Designing a nanobody against D-ribose pyranase

The target is D-ribose pyranase from Vibrionaceae, an enzyme that interconverts the ring forms of ribose. The site spans helix, strand and loop, mixing hydrophobic and charged side chains.

Target sequence: MLKHIDPLLNAELLFALQNMGHGDRLAIVDANFPARSHAQFCHISLPGVNASQVLSSVLKHFPLDAFTETPMWIMAEDGSAQPTDAASDFFEVKRNSEEAKYSTELMDRQEFYTATRGCQLVISTNDMRPYACMILQKGVIFD

Starting nanobody: EVQLVESGGGVVQPGGSLRLSCVASRIDIKDDMMAWYRQTPGNQRDWLATIAATGRTKYADSVKGRFTVSRDNAKNTVYLQMNSLRPEDTALYYCRDYDWDYWGQGTLVTVSS

Modelled complex:
């Protein structure tokens, strides 16, 4: 245990997050997402937590990219651009974080699968909600 | 207090056009994902269109090709241009900010002869 670090962020996850550079992306994905076949670089499985919990913990330390138009994407339901229940929860998590000001966009499921192959880190969760996936792009810390 | 205020609703004949506006106050929406919904009597709100901060748009099949969402960030405003209006488009129209979970109070559109 470390002071000020969310216990969900275990040593393996902290190591993976720290190794990401400016512009690198990570995905946090639900229980049904094909993480093994789409994680080209690093896959960490976090059983017993949902994607909202992981997002909340990650955003305490992970800076979103200020040099891109959109540093966060949430998976859209097939045939719709309205947020799912999970996506609505992700918006709530972000608005309560230090990264609230950064824009968020919905991404179609197939586009999301493709984008995940470029992520430096894929975190799989036991979130049972459909479409409970998002991608974050890492920024820099100036302060 | 943060507000989203819709305007531009009214009575129009089938085939007509209306332009709705949603003006935000006490919040800057330039980085927010914005949407339009509508509600008919006895039903839940239906999603119509979404516009991302980047300007990328998406539409429900029921309005695609007839409705156009746009934004003017300098005026802190989102628009819905509604063309080829039909009686089934009669509804209360709402603006929503997804990032902060704000809703407007709605503007009524009535399409009748």

Numbering runs sequentially along each chain, without an antibody scheme. Every structure here, and every gain, loss or tie, is a computed estimate rather than a measurement. Mutations are always in the nanobody, and each mutant is compared with the current lead, the best design so far.

We begin with Ala53→Pro in CDR2, where alanine only grazes the target's Ser103. Once proline is in the sequence, predicted affinity is higher. Its ring rests against the target's Ser103 and Glu105, and may also stiffen the loop in a useful shape. This mutant becomes the current lead.

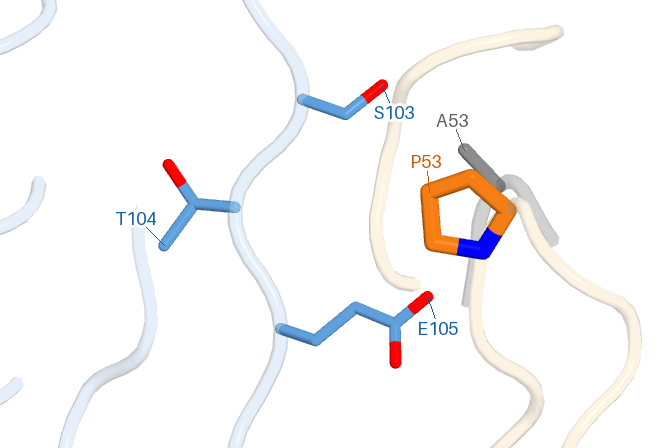
Ala53→Pro beside the target's Ser103, Thr104 and Glu105, with the old side chain gray, the new one orange and target residues blue. Here and below, any dashes link polar atoms that lie close in one sampled model; the description keeps to bonds found in a majority of the models.

Met33→Ile changes a CDR1 residue lying against the target's Glu105 and Leu106. With this mutation, the modelled complex holds about as well as before. Isoleucine reaches the target's Phe91 and Thr104 but leaves Leu106, and CDR2 loosens its hold on Glu105. The changes seem to cancel, and methionine stays.

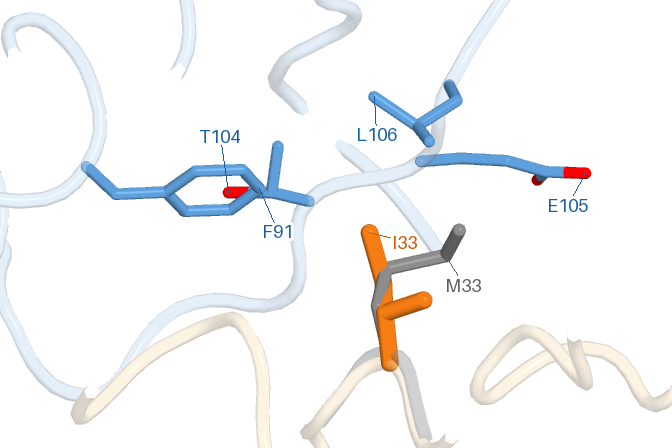
Met33→Ile with the target's Phe91, Thr104, Glu105 and Leu106.

Met33→Glu alters the same position, together with Asp101→Trp in CDR3, where aspartate brushes the target's Arg95. Predicted binding, given this pair, drops sharply, and no reliable bound arrangement emerges. A carboxylate may sit badly between the target's hydrophobic Leu106 and acidic Glu105, though the bulky tryptophan could also be responsible.

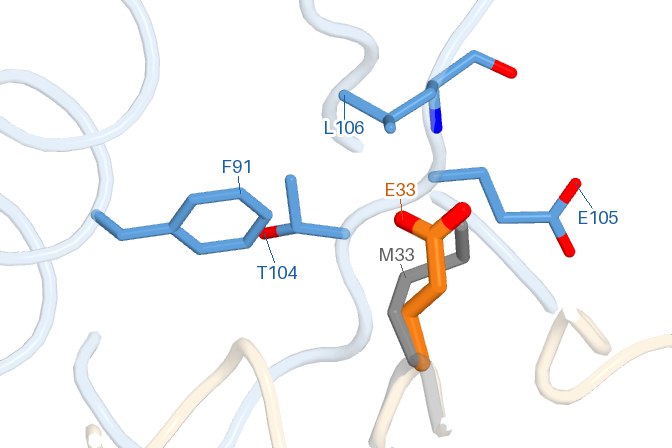
Met33→Glu laid onto the current lead's pose, with the target's Phe91, Thr104, Glu105 and Leu106.

Tyr98→Leu replaces a CDR3 ring that hydrogen-bonds to the backbone of the target's Ala81 and touches Gln82, Pro83, Phe91 and Leu106. With leucine in place, affinity is expected to be lower. Of those partners only Pro83 remains, alongside a backbone hydrogen bond to the target's Arg95. Leucine probably cannot cover the surface that a broad, flat ring does.

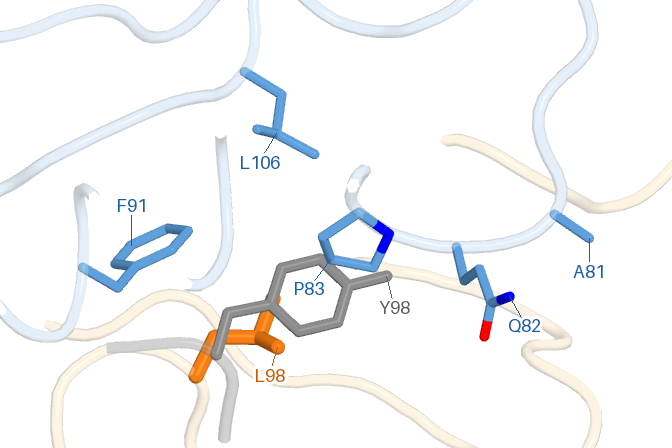
Tyr98→Leu among the target's Ala81, Gln82, Pro83, Phe91 and Leu106.

Ala52→Arg and Lys58→Glu come together in CDR2. Alanine touches the target's Glu105, while lysine lies on Ala81 and forms a salt bridge with Asp108. Owing to these mutations, the modelled complex weakens greatly, and the nanobody's placement becomes uncertain. Arginine may be too large for its space, or glutamate may repel the target's Asp108.

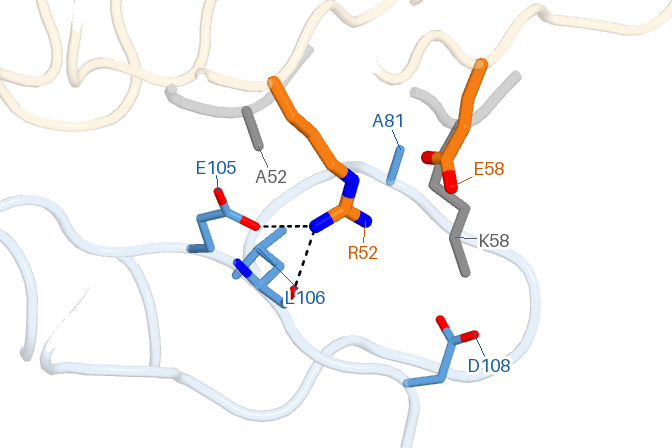
Ala52→Arg and Lys58→Glu with the target's Ala81, Glu105, Leu106 and Asp108.

Next are Asp31→Gly and Pro53→Asp. The CDR1 aspartate hydrogen-bonds to the target's Ser103 through both side chain and backbone, and proline contacts Ser103 and Glu105. Computed binding falls steeply. Gly31 keeps only the backbone bond, Asp53 hardly reaches the target, and the nanobody's Thr54 loses its backbone bond to the target's Glu105. Looser loops and a new negative charge near that glutamate are both plausible causes.

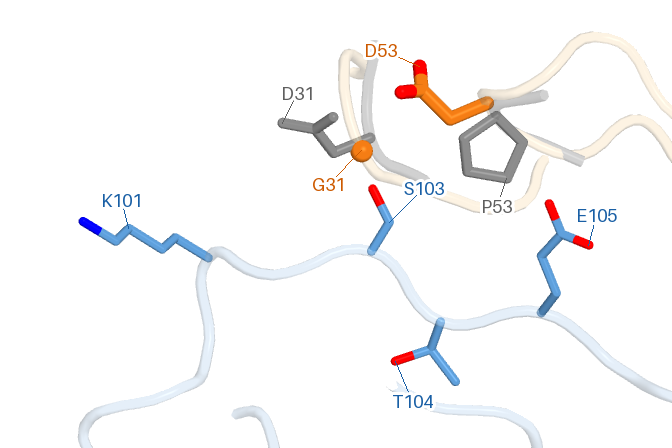
Asp31→Gly and Pro53→Asp near the target's Lys101, Ser103, Thr104 and Glu105.

Thr54→Asn and Arg56→Glu also sit in CDR2. Threonine touches the target's Glu69 and hydrogen-bonds to Glu105, while arginine forms a salt bridge with Glu111. Once both mutations are in, predicted affinity is much lower, with no convincing docked structure. Reversing a charge beside an acidic patch is a likely cause, although asparagine's share cannot be separated.

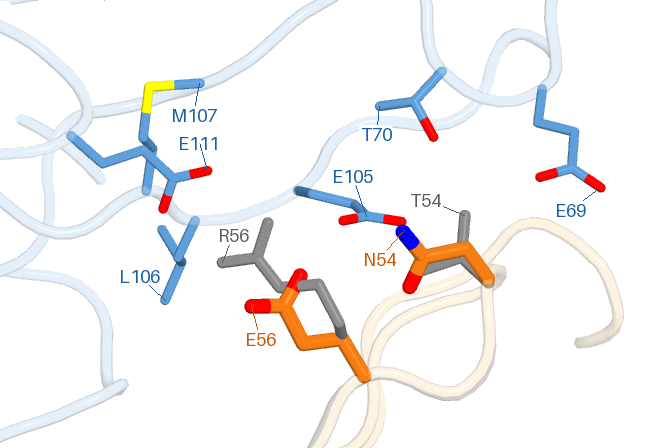
Thr54→Asn and Arg56→Glu laid onto the current lead's pose, with the target's Glu69, Thr70, Glu105, Leu106, Met107 and Glu111.

Asp99→Ser changes a CDR3 residue that touches the target's Phe91, pairs with Lys94 and makes a backbone hydrogen bond to Arg95. With this mutation, the complex is predicted to weaken. Only the backbone bond survives, and the nanobody's Trp100 slips off the target's Ala100. Neutral serine cannot form the salt bridge, which probably explains much of the loss.

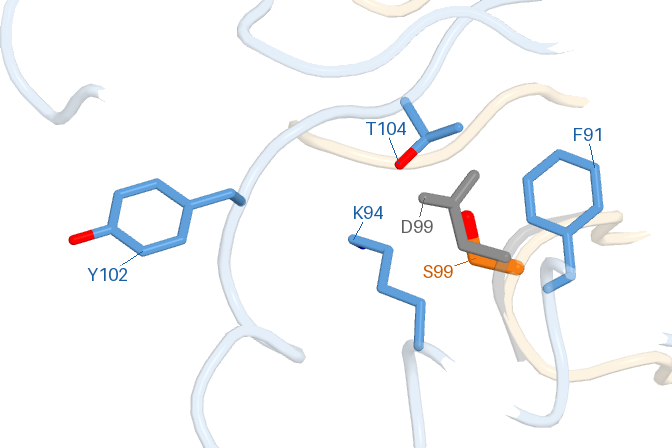
Asp99→Ser with the target's Phe91, Lys94, Tyr102 and Thr104.

Tyr98→Ile and Trp100→Tyr change the ring spanning the target's Ala81, Gln82, Pro83, Phe91 and Leu106, and the one resting on Arg95 and Ala100. Binding, given these mutations, drops in the model. Ile98 retains just Pro83 and Phe91, and Tyr100 just Arg95. Both side chains are smaller, so either may leave too much surface uncovered.

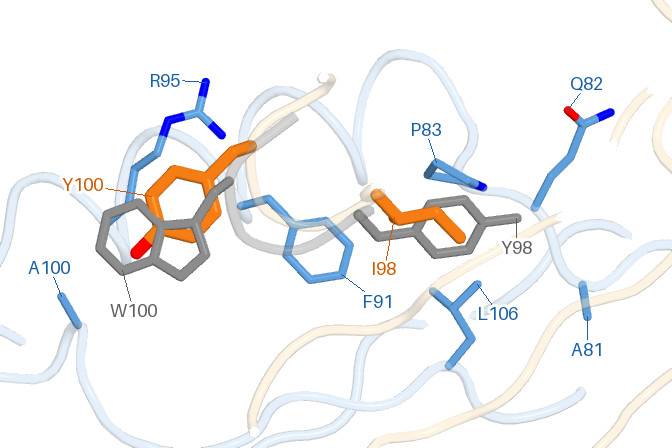
Tyr98→Ile and Trp100→Tyr with the target's Ala81, Gln82, Pro83, Phe91, Arg95, Ala100 and Leu106.

Met33→Ile returns, now with Lys58→Tyr. Methionine touches the target's Glu105 and Leu106, and lysine touches Ala81 and pairs with Asp108. With both changes in the sequence, predicted affinity is higher. Ile33 contacts the target's Phe91, Thr104, Glu105 and Leu106, while Tyr58 keeps Ala81 and trades the salt bridge for a hydrogen bond to Leu106's backbone. Since isoleucine alone made little difference, the gain likely comes from tyrosine or the pairing. Both enter the current lead.

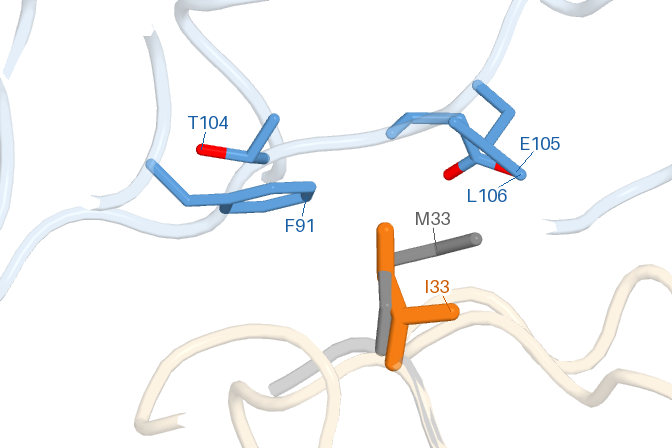
Met33→Ile with the target's Phe91, Thr104, Glu105 and Leu106.

Asp31→Ser accompanies Tyr98→Arg. Aspartate hydrogen-bonds to the target's Ser103, and tyrosine covers Ala81, Gln82, Pro83 and Phe91. Owing to the pair, the modelled complex weakens markedly. Ser31 still holds Ser103 through its backbone. Arg98 keeps the hydrogen bond to Ala81's backbone but lies only against Pro83, suggesting that a charged, flexible chain is a poor substitute for the ring.

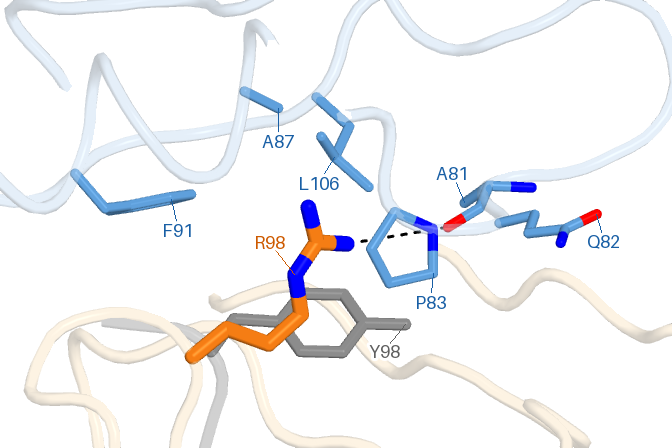
Tyr98→Arg among the target's Ala81, Gln82, Pro83, Ala87, Phe91 and Leu106.

Asp31→Thr and Ile33→Tyr alter CDR1's hydrogen bond to the target's Ser103 and its contact with Phe91, Thr104, Glu105 and Leu106. Predicted binding, given these changes, plunges, leaving no dependable pose. Tyrosine may overfill the space that isoleucine occupies, but threonine could contribute too.

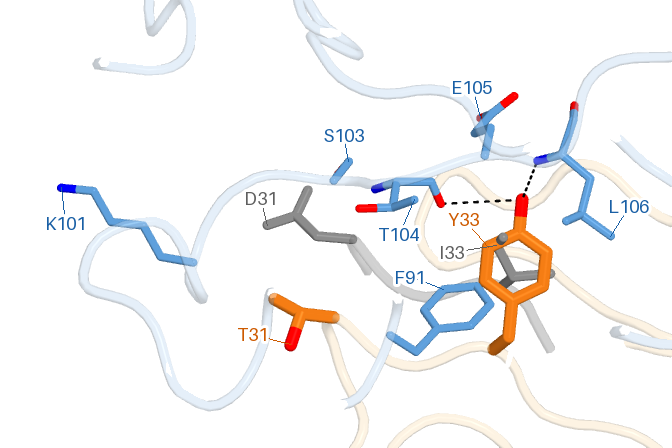
Asp31→Thr and Ile33→Tyr with the target's Phe91, Lys101, Ser103, Thr104, Glu105 and Leu106.

Ile29→Val changes a CDR1 residue with no lasting target contact, and Ala52→Thr changes one touching the target's Glu105. Once both are in, affinity is expected to be higher. Thr52 hydrogen-bonds to the target's Glu105 and touches Leu106, while the nanobody's Pro53, Thr54 and Arg56 gain contacts with Thr70, Glu105 and Leu106, respectively. A small hydroxyl-bearing residue seems well suited here, though an indirect effect of Val29, still away from the target, remains possible. The current lead takes both.

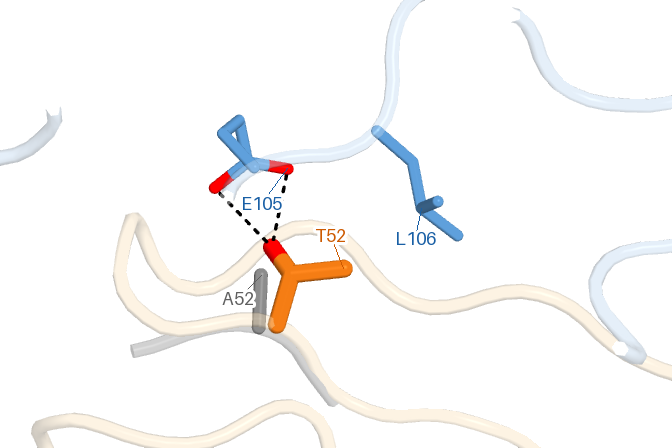
Ala52→Thr beside the target's Glu105 and Leu106.

Asp31→Ser now appears alone, at a position that holds the target's Ser103 only through its backbone. With this mutation, the modelled complex stays about as strong as before. Serine makes the same bond, which needs no particular side chain. This points to Arg98 as the likelier problem in the earlier pairing. Aspartate stays.

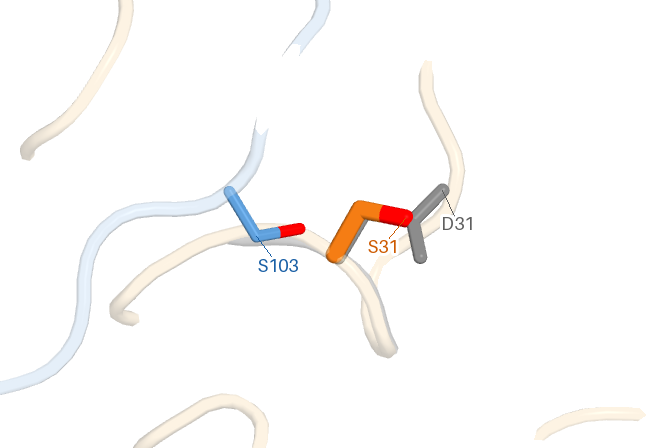
Asp31→Ser beside the target's Ser103.

Thr54→Arg replaces a hydrogen-bond partner of the target's Glu105, while Arg96→Trp changes a CDR3 residue that skims Pro83. Predicted binding, given the two, stays roughly level. Arg54 reaches the target's Glu69 and hydrogen-bonds to Thr70, and Trp96 settles on Pro83. However, threonine's side-chain bond disappears, as do the nanobody's Arg56 and Tyr98 bonds to the target backbone. Gains and losses apparently balance, and neither mutation is kept.

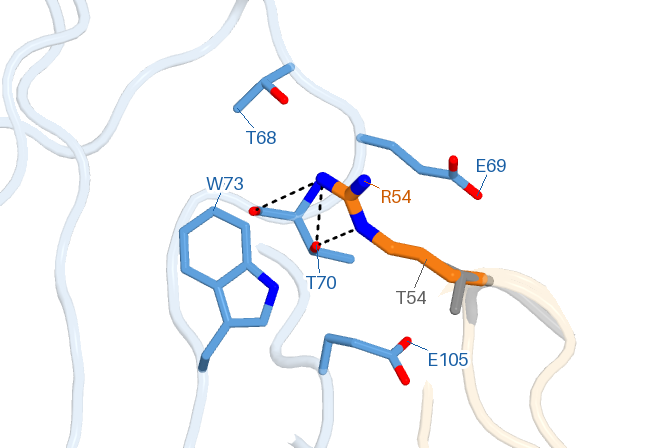
Thr54→Arg with the target's Thr68, Glu69, Thr70, Trp73 and Glu105.

The best design overall carries Ile29→Val, Met33→Ile, Ala52→Thr, Ala53→Pro and Lys58→Tyr. It is predicted to bind far better than the starting nanobody, with a confidently modelled interface.

Final nanobody: EVQLVESGGGVVQPGGSLRLSCVASRIDVKDDIMAWYRQTPGNQRDWLATITPTGRTYYADSVKGRFTVSRDNAKNTVYLQMNSLRPEDTALYYCRDYDWDYWGQGTLVTVSS

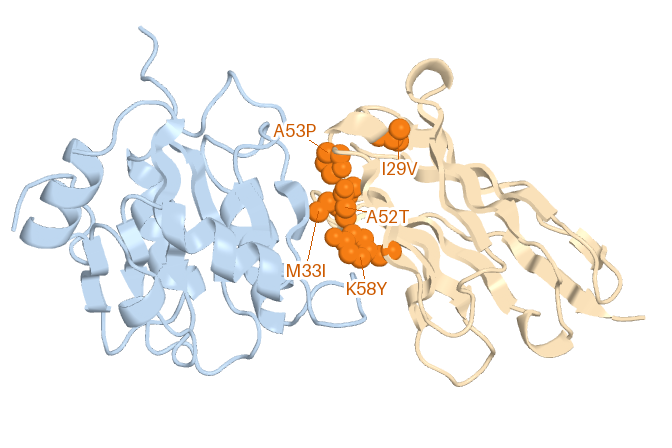
The whole final complex, with the target pale blue, the nanobody pale orange and side chains that differ from the start as orange spheres.

Along the target's strand around Glu105 and Leu106, the predictions favor compact side chains: hydrophobic Ile33, rigid Pro53, and Thr52 and Thr54 donating hydrogen bonds to the glutamate. They favor keeping Arg56 opposite the target's Glu111 and Asp99 opposite Lys94, while Tyr58 serves well near Ala81, Leu106 and Asp108 without a charge.

Aromatic residues carry much of the rest. The nanobody's Tyr98 covers the target's Ala81, Pro83 and Phe91, and every replacement tried fares worse in the models. Its Trp100 rests on the target's Arg95 and Ala100, and its unchanged framework Trp47 on Ser80, Ala81 and Gln82.

The predictions argue against losing the ring at nanobody position 98 or the charge at 99. More tentatively, since these changes came in pairs, they discourage acidic residues at 33, 53, 56 and 58, and very bulky ones at 33 and 52.